Side-chain substitutions in a nanobody modelled against a Cro/C1-type helix-turn-helix protein

The target was an HTH Cro/C1-type domain-containing protein from the Terrabacteria group, possibly represented here by a single domain. Its sequence was: MRKWLADLREEAGYSQQALADRIMISRSHLSSIEVGTRDPSVDTAKSISSALGFQWTLFFEDNGRISSRKTTA

The binder was a nanobody of 117 residues, numbered sequentially along the chain rather than by an antibody scheme. It began as: QVQLQESGGGLVQPGGSLRLSCAASGFTSSIKVMRWYRQAPGEEREFVAFILSSSGLINYADSVKGRFTISRDNGKNTLYLQMNSLKPEDTAVYFCVAQRRGYPDSWGQGTQVTVSS

Computed backbone of the complex, before any changes:
Amino acid sequence: MRKWLADLREEAGYSQQALADRIMISRSHLSSIEVGTRDPSVDTAKSISSALGFQWTLFFEDNGRISSRKTTA
Amino acid sequence: QVQLQESGGGLVQPGGSLRLSCAASGFTSSIKVMRWYRQAPGEEREFVAFILSSSGLINYADSVKGRFTISRDNGKNTLYLQMNSLKPEDTAVYFCVAQRRGYPDSWGQGTQVTVSS
């Protein structure tokens, strides 16, 4: 799960639907990226990062992939 | 509300180092994201780095990665930016920004960094 992404989206004042609309992807697509079941394309990563104010390469760095390593229940 | 005060700017030679500080006061426990931005004369404001309060996750702009280090002091509500290997292109006013859900972003007044021989 990319909790950092959900945190940044919420701090910027976006619902999933609102951000998805702004970057022109489906809400379900954005949800999958946030949950970590789908990696964004470079173009999608750039769109999200531009909207939220961070470097798109975070999606592909170990720090930005930490949430995709599920905390064991 | 949150108040931010930057310090540590100044004049430095290329290749030099500076450490910026941002002291936060007020309702600091509500801060979720802290950021550094910079703005050079005649340019748009540029993202430099952020740190998330919840996880400590850190991100840098490509232009500063490997040279700048963002950090914070948990007990002192202070955000830091260690700037190494400074270049003339790093010359700008540096702003500390605190983001809280449901409130306008809080901005410091900025601190000038000038890299010049």
């Amino acid at each position: 799960m990319r909790k950092w992404l959900a945190d940044l989206r919420e701090e910027a004042g976006y619902s999933q639907q609102a951000l998805a609309d702004r970057i022109m992807i489906s809400r379900s697509h954005l949800s999958s990226i946030e949950v970590g079941t789908r990696d964004p394309s470079v173009d999608t990563a750039k769109s999200i990062s531009s909207a939220l104010g961070f470097q798109w390469t975070l999606f592909f760095e170990d720090n930005g992939r930490i949430s995709s390593r599920k905390t064991t229940a | 509300q949150v108040q931010l005060q930057e310090s540590g700017g100044g004049l430095v030679q290329p290749g030099g180092s500076l450490r910026l500080s941002c002291a936060a006061s007020g309702f600091t426990s509500s801060i979720k994201v802290m950021r550094w931005y910079r703005q050079a004369p005649g340019e748009e404001r540029e993202f430099v780095a952020f740190i998330l309060s919840s996880s400590g996750l850190i991100n840098y702009a490509d232009s500063v990665k490997g040279r700048f280090t963002i950090s914070r002091d948990n007990g002192k509500n202070t955000l830091y930016l260690q700037m190494n290997s400074l270049k003339p292109e790093d010359t700008a006013v540096y702003f500390c920004v605190a983001q809280r859900r449901g409130y306008p972003d809080s901005w410091g007044q900025g601190t000038q960094v000038t890299v010049s021989s």

The site on the target comprised helical residues (Trp4, Asp7, Leu8, Glu10, Glu11, Ala12, Leu52, Thr57 and Leu58) and loop residues (Gly53, Phe54, Gln55, Glu61 and Asn63). All structures and binding effects described here were computed rather than measured. Each variant was compared with the parent sequence, meaning the best design up to that point. The starting nanobody could not be placed on the target with confidence.

Incorporating Gln99→Gly in CDR3 was predicted to boost affinity greatly. The nanobody now adopted a defined pose, in which Gly99 only grazed the target's Glu11. As glycine contributed almost no contact, the gain presumably came from removing bulk or freeing the loop backbone. This variant became the parent sequence.

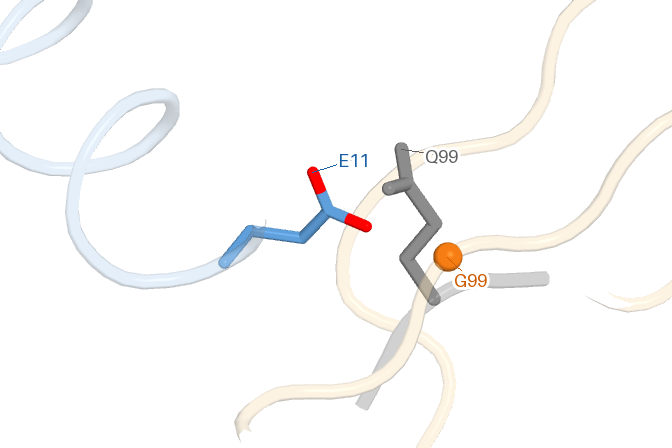
Gln99→Gly near the target's Glu11, with the old side chain in gray, the new residue in orange and the target in blue. These views use one predicted model apiece and draw its polar contacts as dashes; the description keeps to bonds found in a majority of the models.

The computed effect of Asn59→Asp in CDR2 was strongly negative. Asn59 had hydrogen-bonded to the backbone of the target's Gln55 and lain against Gln55 and Leu58, whereas the variant had no reliable pose. Aspartate has a similar shape, but its charge and lack of a donor group probably suited this spot poorly.

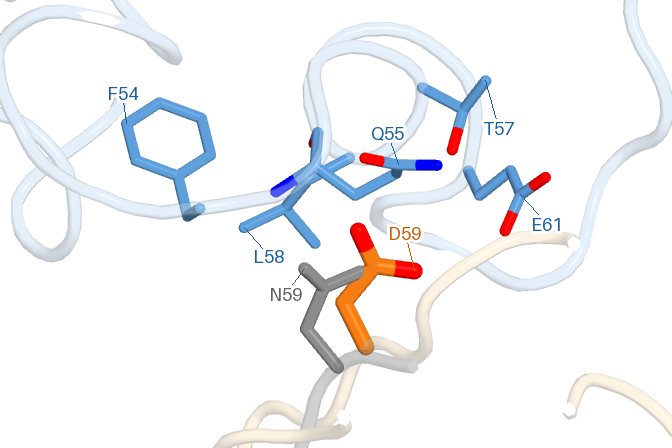
Asn59→Asp with the target's Phe54, Gln55, Thr57, Leu58 and Glu61.

Introducing Leu52→Ser in CDR2 gave a steep decline in predicted binding. The leucine had rested on the target's Trp4 and Leu8, and without it no dependable complex emerged. Serine was probably too small and polar to cover this hydrophobic patch.

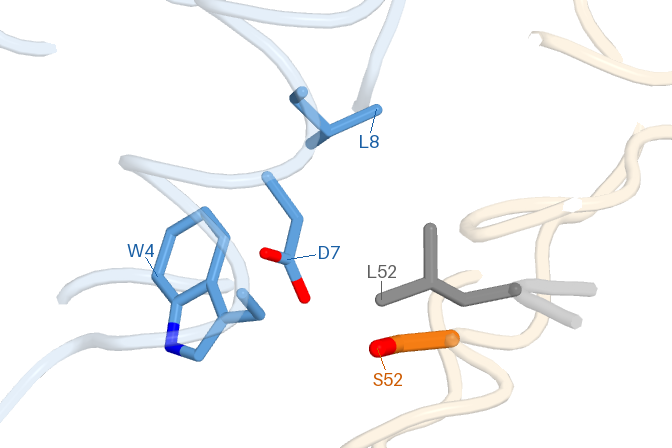
Leu52→Ser beside the target's Trp4, Asp7 and Leu8.

The modelled interface after Lys32→Arg/Asp105→Glu was much less stable. In CDR1, residue 32 exchanged packing on the target's Glu11 for a salt bridge with Asp7. In CDR3, Glu105 touched Glu11 but, like the aspartate, held a negative charge close to it. The binder's Arg35 also stopped packing on Gly53. The new salt bridge evidently did not compensate, although neither substitution could be blamed individually.

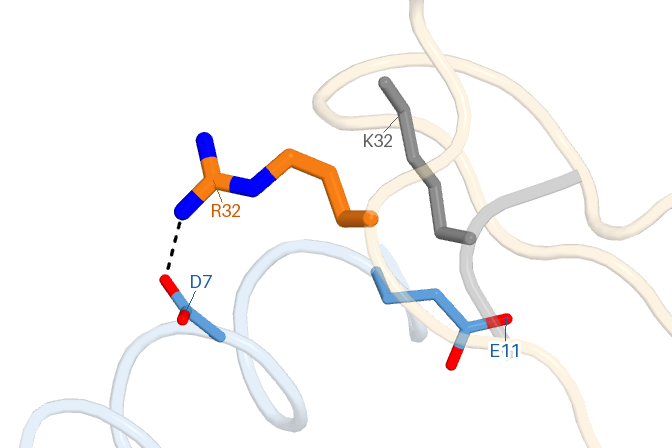
Lys32→Arg with the target's Asp7 and Glu11.

Predicted binding after Arg35→Tyr in CDR1 was far worse than that of the parent sequence. Arg35 had hydrogen-bonded to the backbone of the target's Leu52 and Gly53 and packed against Gly53, while the variant could not be positioned reliably. A rigid ring with one hydroxyl seemed unable to replace arginine's long reach and several donors.

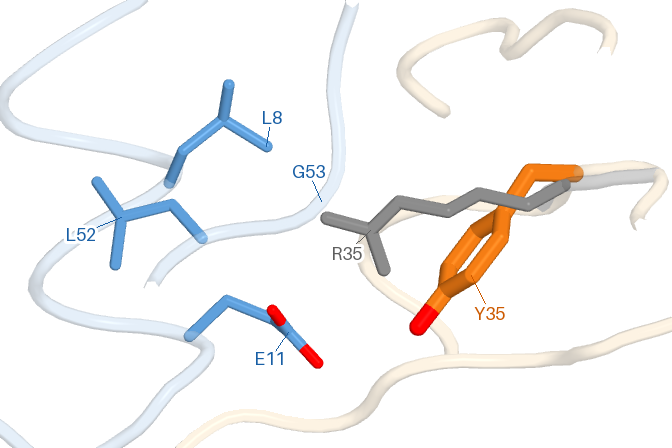
Arg35→Tyr, overlaid on the parent's pose, with the target's Leu8, Glu11, Leu52 and Gly53.

The Leu52→Met/Asp105→Arg form was predicted to grip the target more tightly. Met52 kept the contacts with the target's Trp4 and Leu8 and also reached Asp7. Arg105 replaced the like-charge pairing with a salt bridge to Glu11 and hydrogen-bonded to the backbone of the target's Leu52. Elsewhere, the binder's Leu57 gained contact with Leu58, while its Lys32 ceased packing on Glu11, its Arg35 ceased packing on Gly53, and its Ser54 lost a hydrogen bond to Asp7. The charge reversal was an appealing explanation, but the two substitutions were not separated. Both were carried forward.

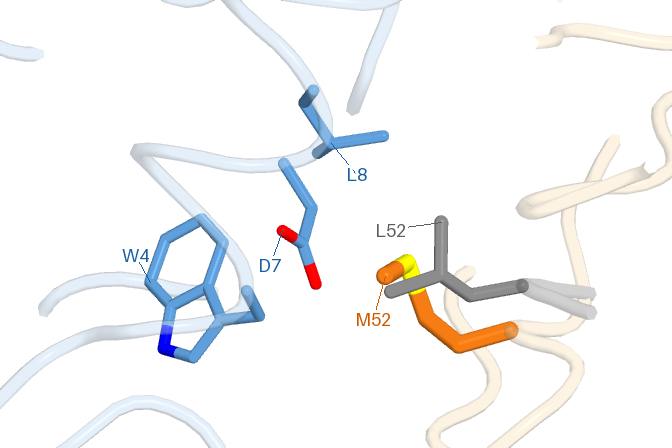
Leu52→Met against the target's Trp4, Asp7 and Leu8.

Incorporating Phe50→Tyr in CDR2 reduced predicted affinity sharply. Phe50 had packed against the target's Leu8, Phe54 and Leu58, and tyrosine retained the first two. The binder's Val33 also lost Leu8, and its Met52 lost Trp4 and Asp7, despite new contacts from Arg35 to Gly53 and from Asp62 to Gln55. The added hydroxyl may have fitted this nonpolar pocket badly and displaced neighbouring side chains.

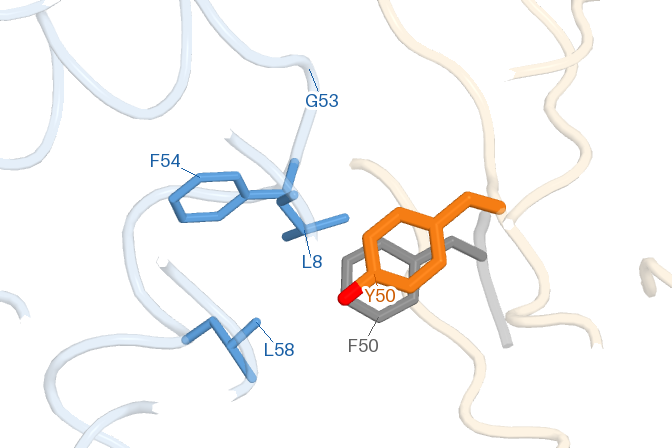
Phe50→Tyr among the target's Leu8, Gly53, Phe54 and Leu58.

The effect of Arg35→Glu/Arg105→Asn on modelled binding was markedly negative, and no credible pose remained. In the parent sequence, both arginines formed salt bridges with the target's Glu11 and hydrogen bonds to the backbone around its Leu52. Removing both positive charges and adding a negative one probably left the binder mismatched with this acidic surface.

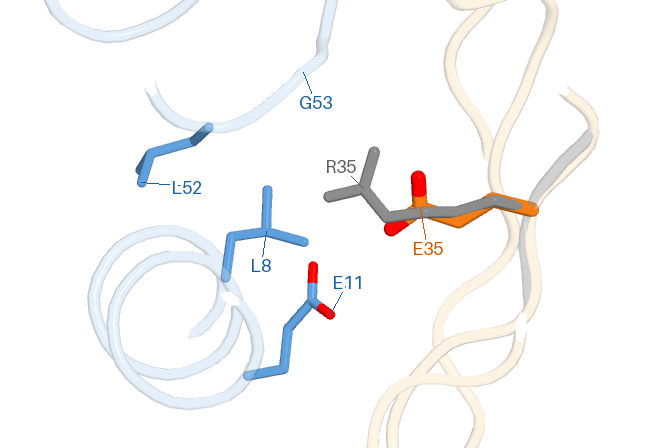
Arg35→Glu, superimposed on the parent's pose, with the target's Leu8, Glu11, Leu52 and Gly53.

Introducing Arg105→Tyr produced a large decline in computed binding. Tyrosine hydrogen-bonded to the target's Glu11 and packed against it, but the salt bridge and the bond to the backbone of the target's Leu52 were gone. A neutral contact with Glu11 therefore appeared a poor replacement for arginine's interactions.

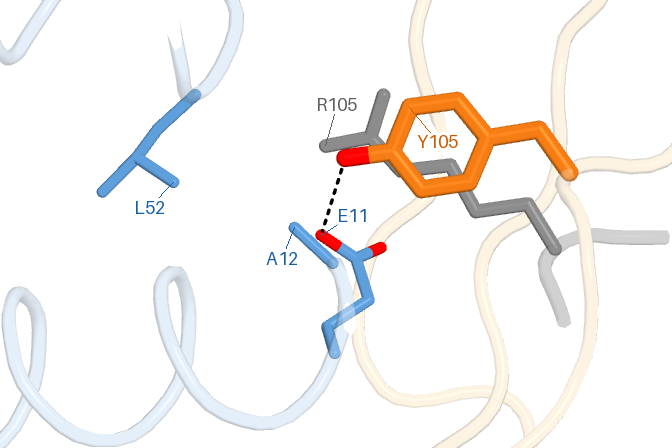
Arg105→Tyr near the target's Glu11, Ala12 and Leu52.

After Arg35→Thr/Arg101→Lys, the predicted interface was less stable. In CDR3, Lys101 preserved the packing and salt bridge with the target's Glu10. The short Thr35, however, made no persistent contact, and the binder's Arg105 lost its salt bridge to Glu11, although its Asp62 gained contact with Gln55. These changes pointed to position 35 without isolating it.

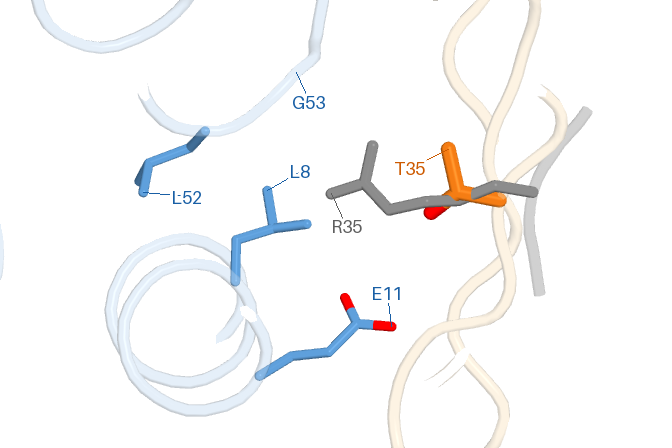
Arg35→Thr with the target's Leu8, Glu11, Leu52 and Gly53.

Binding after Arg35→Pro/Asn59→Asp was computed to be far worse than that of the parent sequence, with no well-defined complex. Proline could supply neither Arg35's salt bridge to the target's Glu11 nor its bonds to the target backbone. Asp59, which replaced the residue bonded to Gln55, had already been unfavourable alone, so proline's share was unknown.

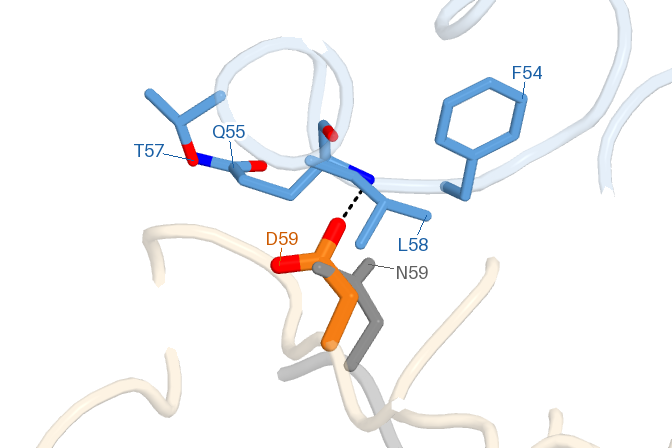
Asn59→Asp beside the target's Phe54, Gln55, Thr57 and Leu58.

The Phe50→Ser/Gly99→Arg form was expected to hold the target much less tightly and had no trustworthy pose. Serine removed the ring that had lain on the target's Leu8, Phe54 and Leu58, while arginine added bulk where glycine had just brushed Glu11. Either change could have been responsible.

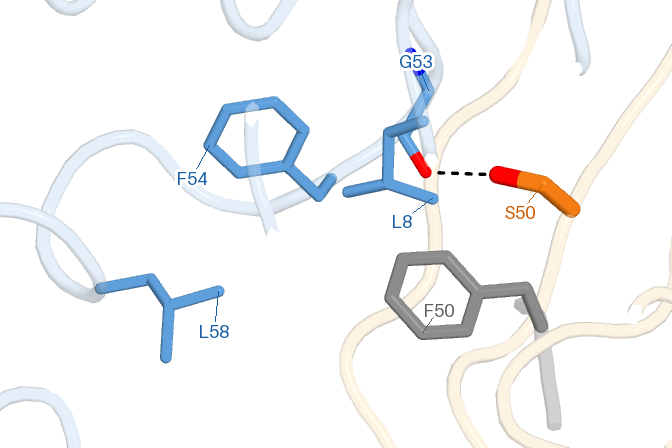
Phe50→Ser with the target's Leu8, Gly53, Phe54 and Leu58.

Incorporating Arg35→Ser/Phe50→Lys was predicted to reduce affinity severely, and the binding position became uncertain. Serine was probably too short to reach the target's Glu11 and the backbone of its Leu52 and Gly53. Lysine, meanwhile, placed a charge where phenylalanine had met three hydrophobic side chains.

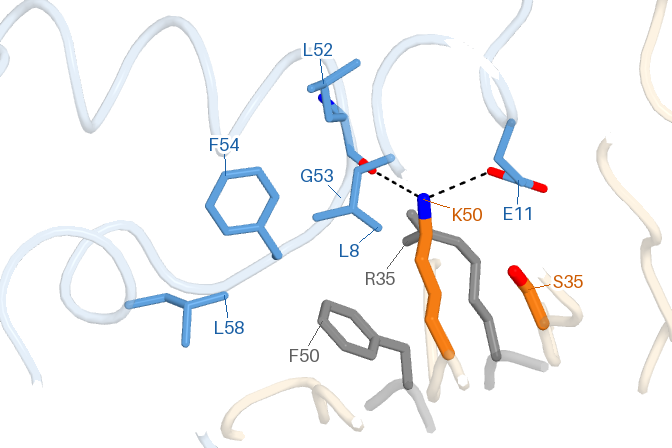
Arg35→Ser/Phe50→Lys with the target's Leu8, Glu11, Leu52, Gly53, Phe54 and Leu58.

The predicted effect of Leu57→Trp in CDR2 was strongly negative. Leucine had contacted the target's Trp4, Leu58 and Asn63, and tryptophan kept the first two. The binder's Asp62 gained contact with Gln55, but its Val33, Phe50 and Met52 lost Leu8, Leu58 and Trp4, respectively. The large indole apparently disturbed the surrounding hydrophobic packing.

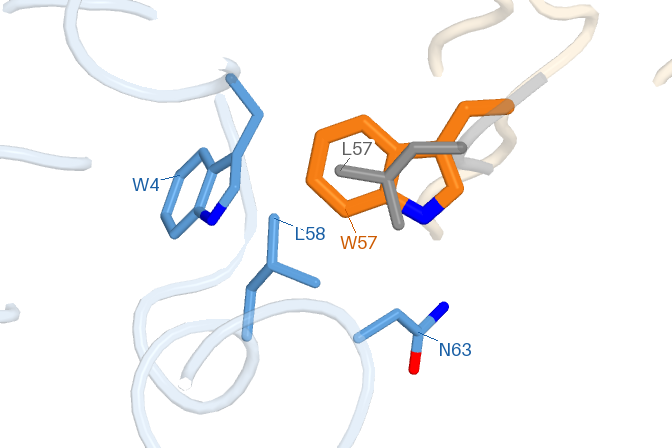
Leu57→Trp near the target's Trp4, Leu58 and Asn63.

Introducing Phe50→Met gave an improvement in predicted binding. Methionine retained the target's Leu8 and Phe54 but not Leu58, and a backbone hydrogen bond between the binder's Asp62 and Gln55 disappeared. The contacts thus did not explain the gain, though a flexible nonpolar chain may have fitted more comfortably than a ring. Tyr50 had touched the same two residues, suggesting that its hydroxyl or its effect on neighbours had mattered more than losing Leu58. Met50 joined the parent sequence.

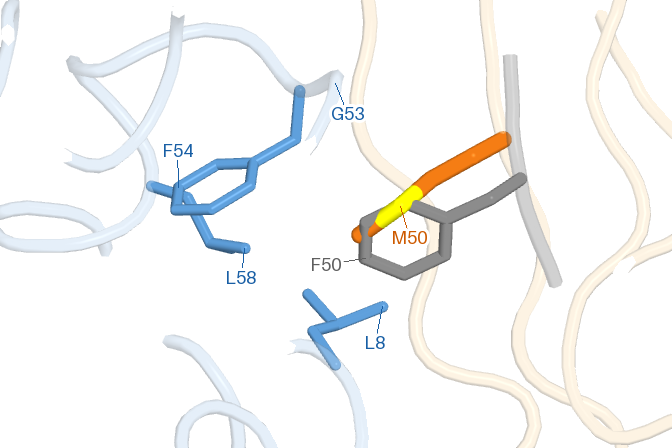
Phe50→Met among the target's Leu8, Gly53, Phe54 and Leu58.

The computed interface after Gly99→Asn was less stable. Where glycine had scarcely met the target's Glu11, asparagine packed against it and hydrogen-bonded to its backbone, but the binder's Arg101 stopped packing on Glu10. Together with the result for glutamine, this suggested that room or flexibility at position 99 was worth more than added contact.

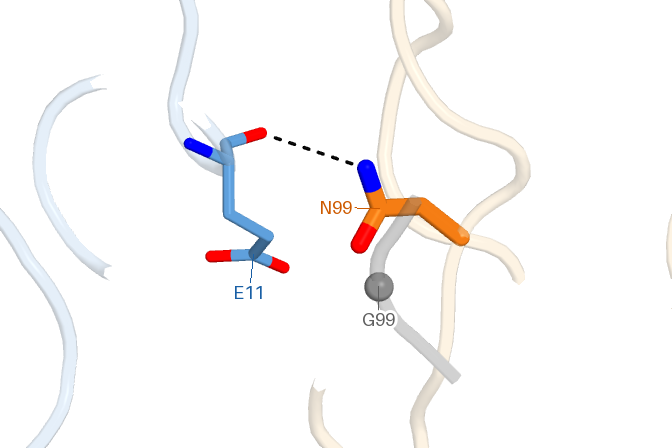
Gly99→Asn next to the target's Glu11.

Modelled binding after Arg35→Ile was far worse than that of the parent sequence. Isoleucine made no lasting contact, forfeiting the salt bridge and both backbone bonds, and the binder's Phe47 lost its packing on the target's Gly53. The binder's Tyr37 gained a hydrogen bond to the Gly53 backbone and its Arg105 packed on Glu11, but these evidently did not compensate. As a single substitution, this supported the importance of Arg35 itself.

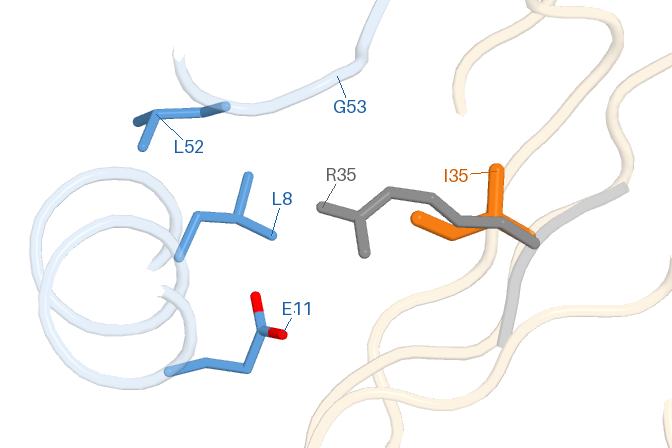
Arg35→Ile with the target's Leu8, Glu11, Leu52 and Gly53.

The Arg35→Lys/Ile58→Leu form was predicted to grip the target far less tightly. Lys35 kept the bonds to the backbone of the target's Leu52 and Gly53 but made no salt bridge with Glu11, against which the binder's Arg105 now packed. In CDR2, residue 58 only skimmed the target's Leu58 in either form. Lysine's single amino group perhaps could not serve both partners as the guanidinium had, although a contribution from Ile58→Leu was not excluded.

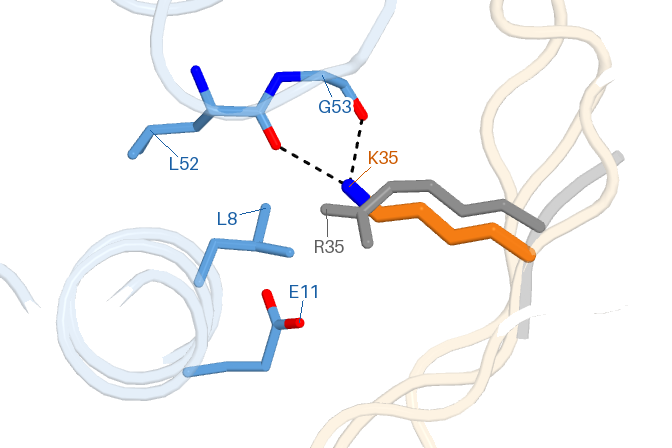
Arg35→Lys beside the target's Leu8, Glu11, Leu52 and Gly53.

The best design overall carried Phe50→Met/Leu52→Met/Gln99→Gly/Asp105→Arg. It had a confidently modelled interface and was predicted to bind far better than the starting nanobody. Its sequence was: QVQLQESGGGLVQPGGSLRLSCAASGFTSSIKVMRWYRQAPGEEREFVAMIMSSSGLINYADSVKGRFTISRDNGKNTLYLQMNSLKPEDTAVYFCVAGRRGYPRSWGQGTQVTVSS

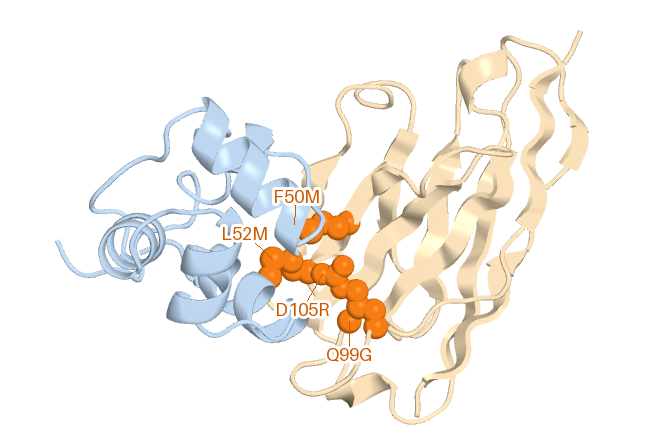
The final complex, with the target in pale blue, the binder in pale orange and the side chains that differ from the start as orange spheres.

Taken together, the predictions favoured positive charge opposite the target's acidic residues. The binder's Arg35 and Arg105 each paired with Glu11 while bonding to the target backbone, at Leu52 for both and also at Gly53 for Arg35. Every variant that replaced either arginine fared worse, including the one with lysine at 35. Arg101 paired with the target's Glu10, a contact that lysine could also make, and the framework residue Lys65 paired with its Glu61.

The predictions also favoured nonpolar side chains of moderate size over the target's Trp4, Leu8, Phe54 and Leu58. The binder supplied these through Val33, Met50, Met52 and Leu57, while its framework Phe47 covered the target's Gly53 to Gln55. Neutral asparagine was preferred at binder position 59, against the Gln55 backbone, and glycine at 99. The choices to avoid, by these predictions, were acidic residues near Glu11 or at 59, polar groups at 50 or 52, a bulky ring at 57, and larger residues at 99, even when they added contacts.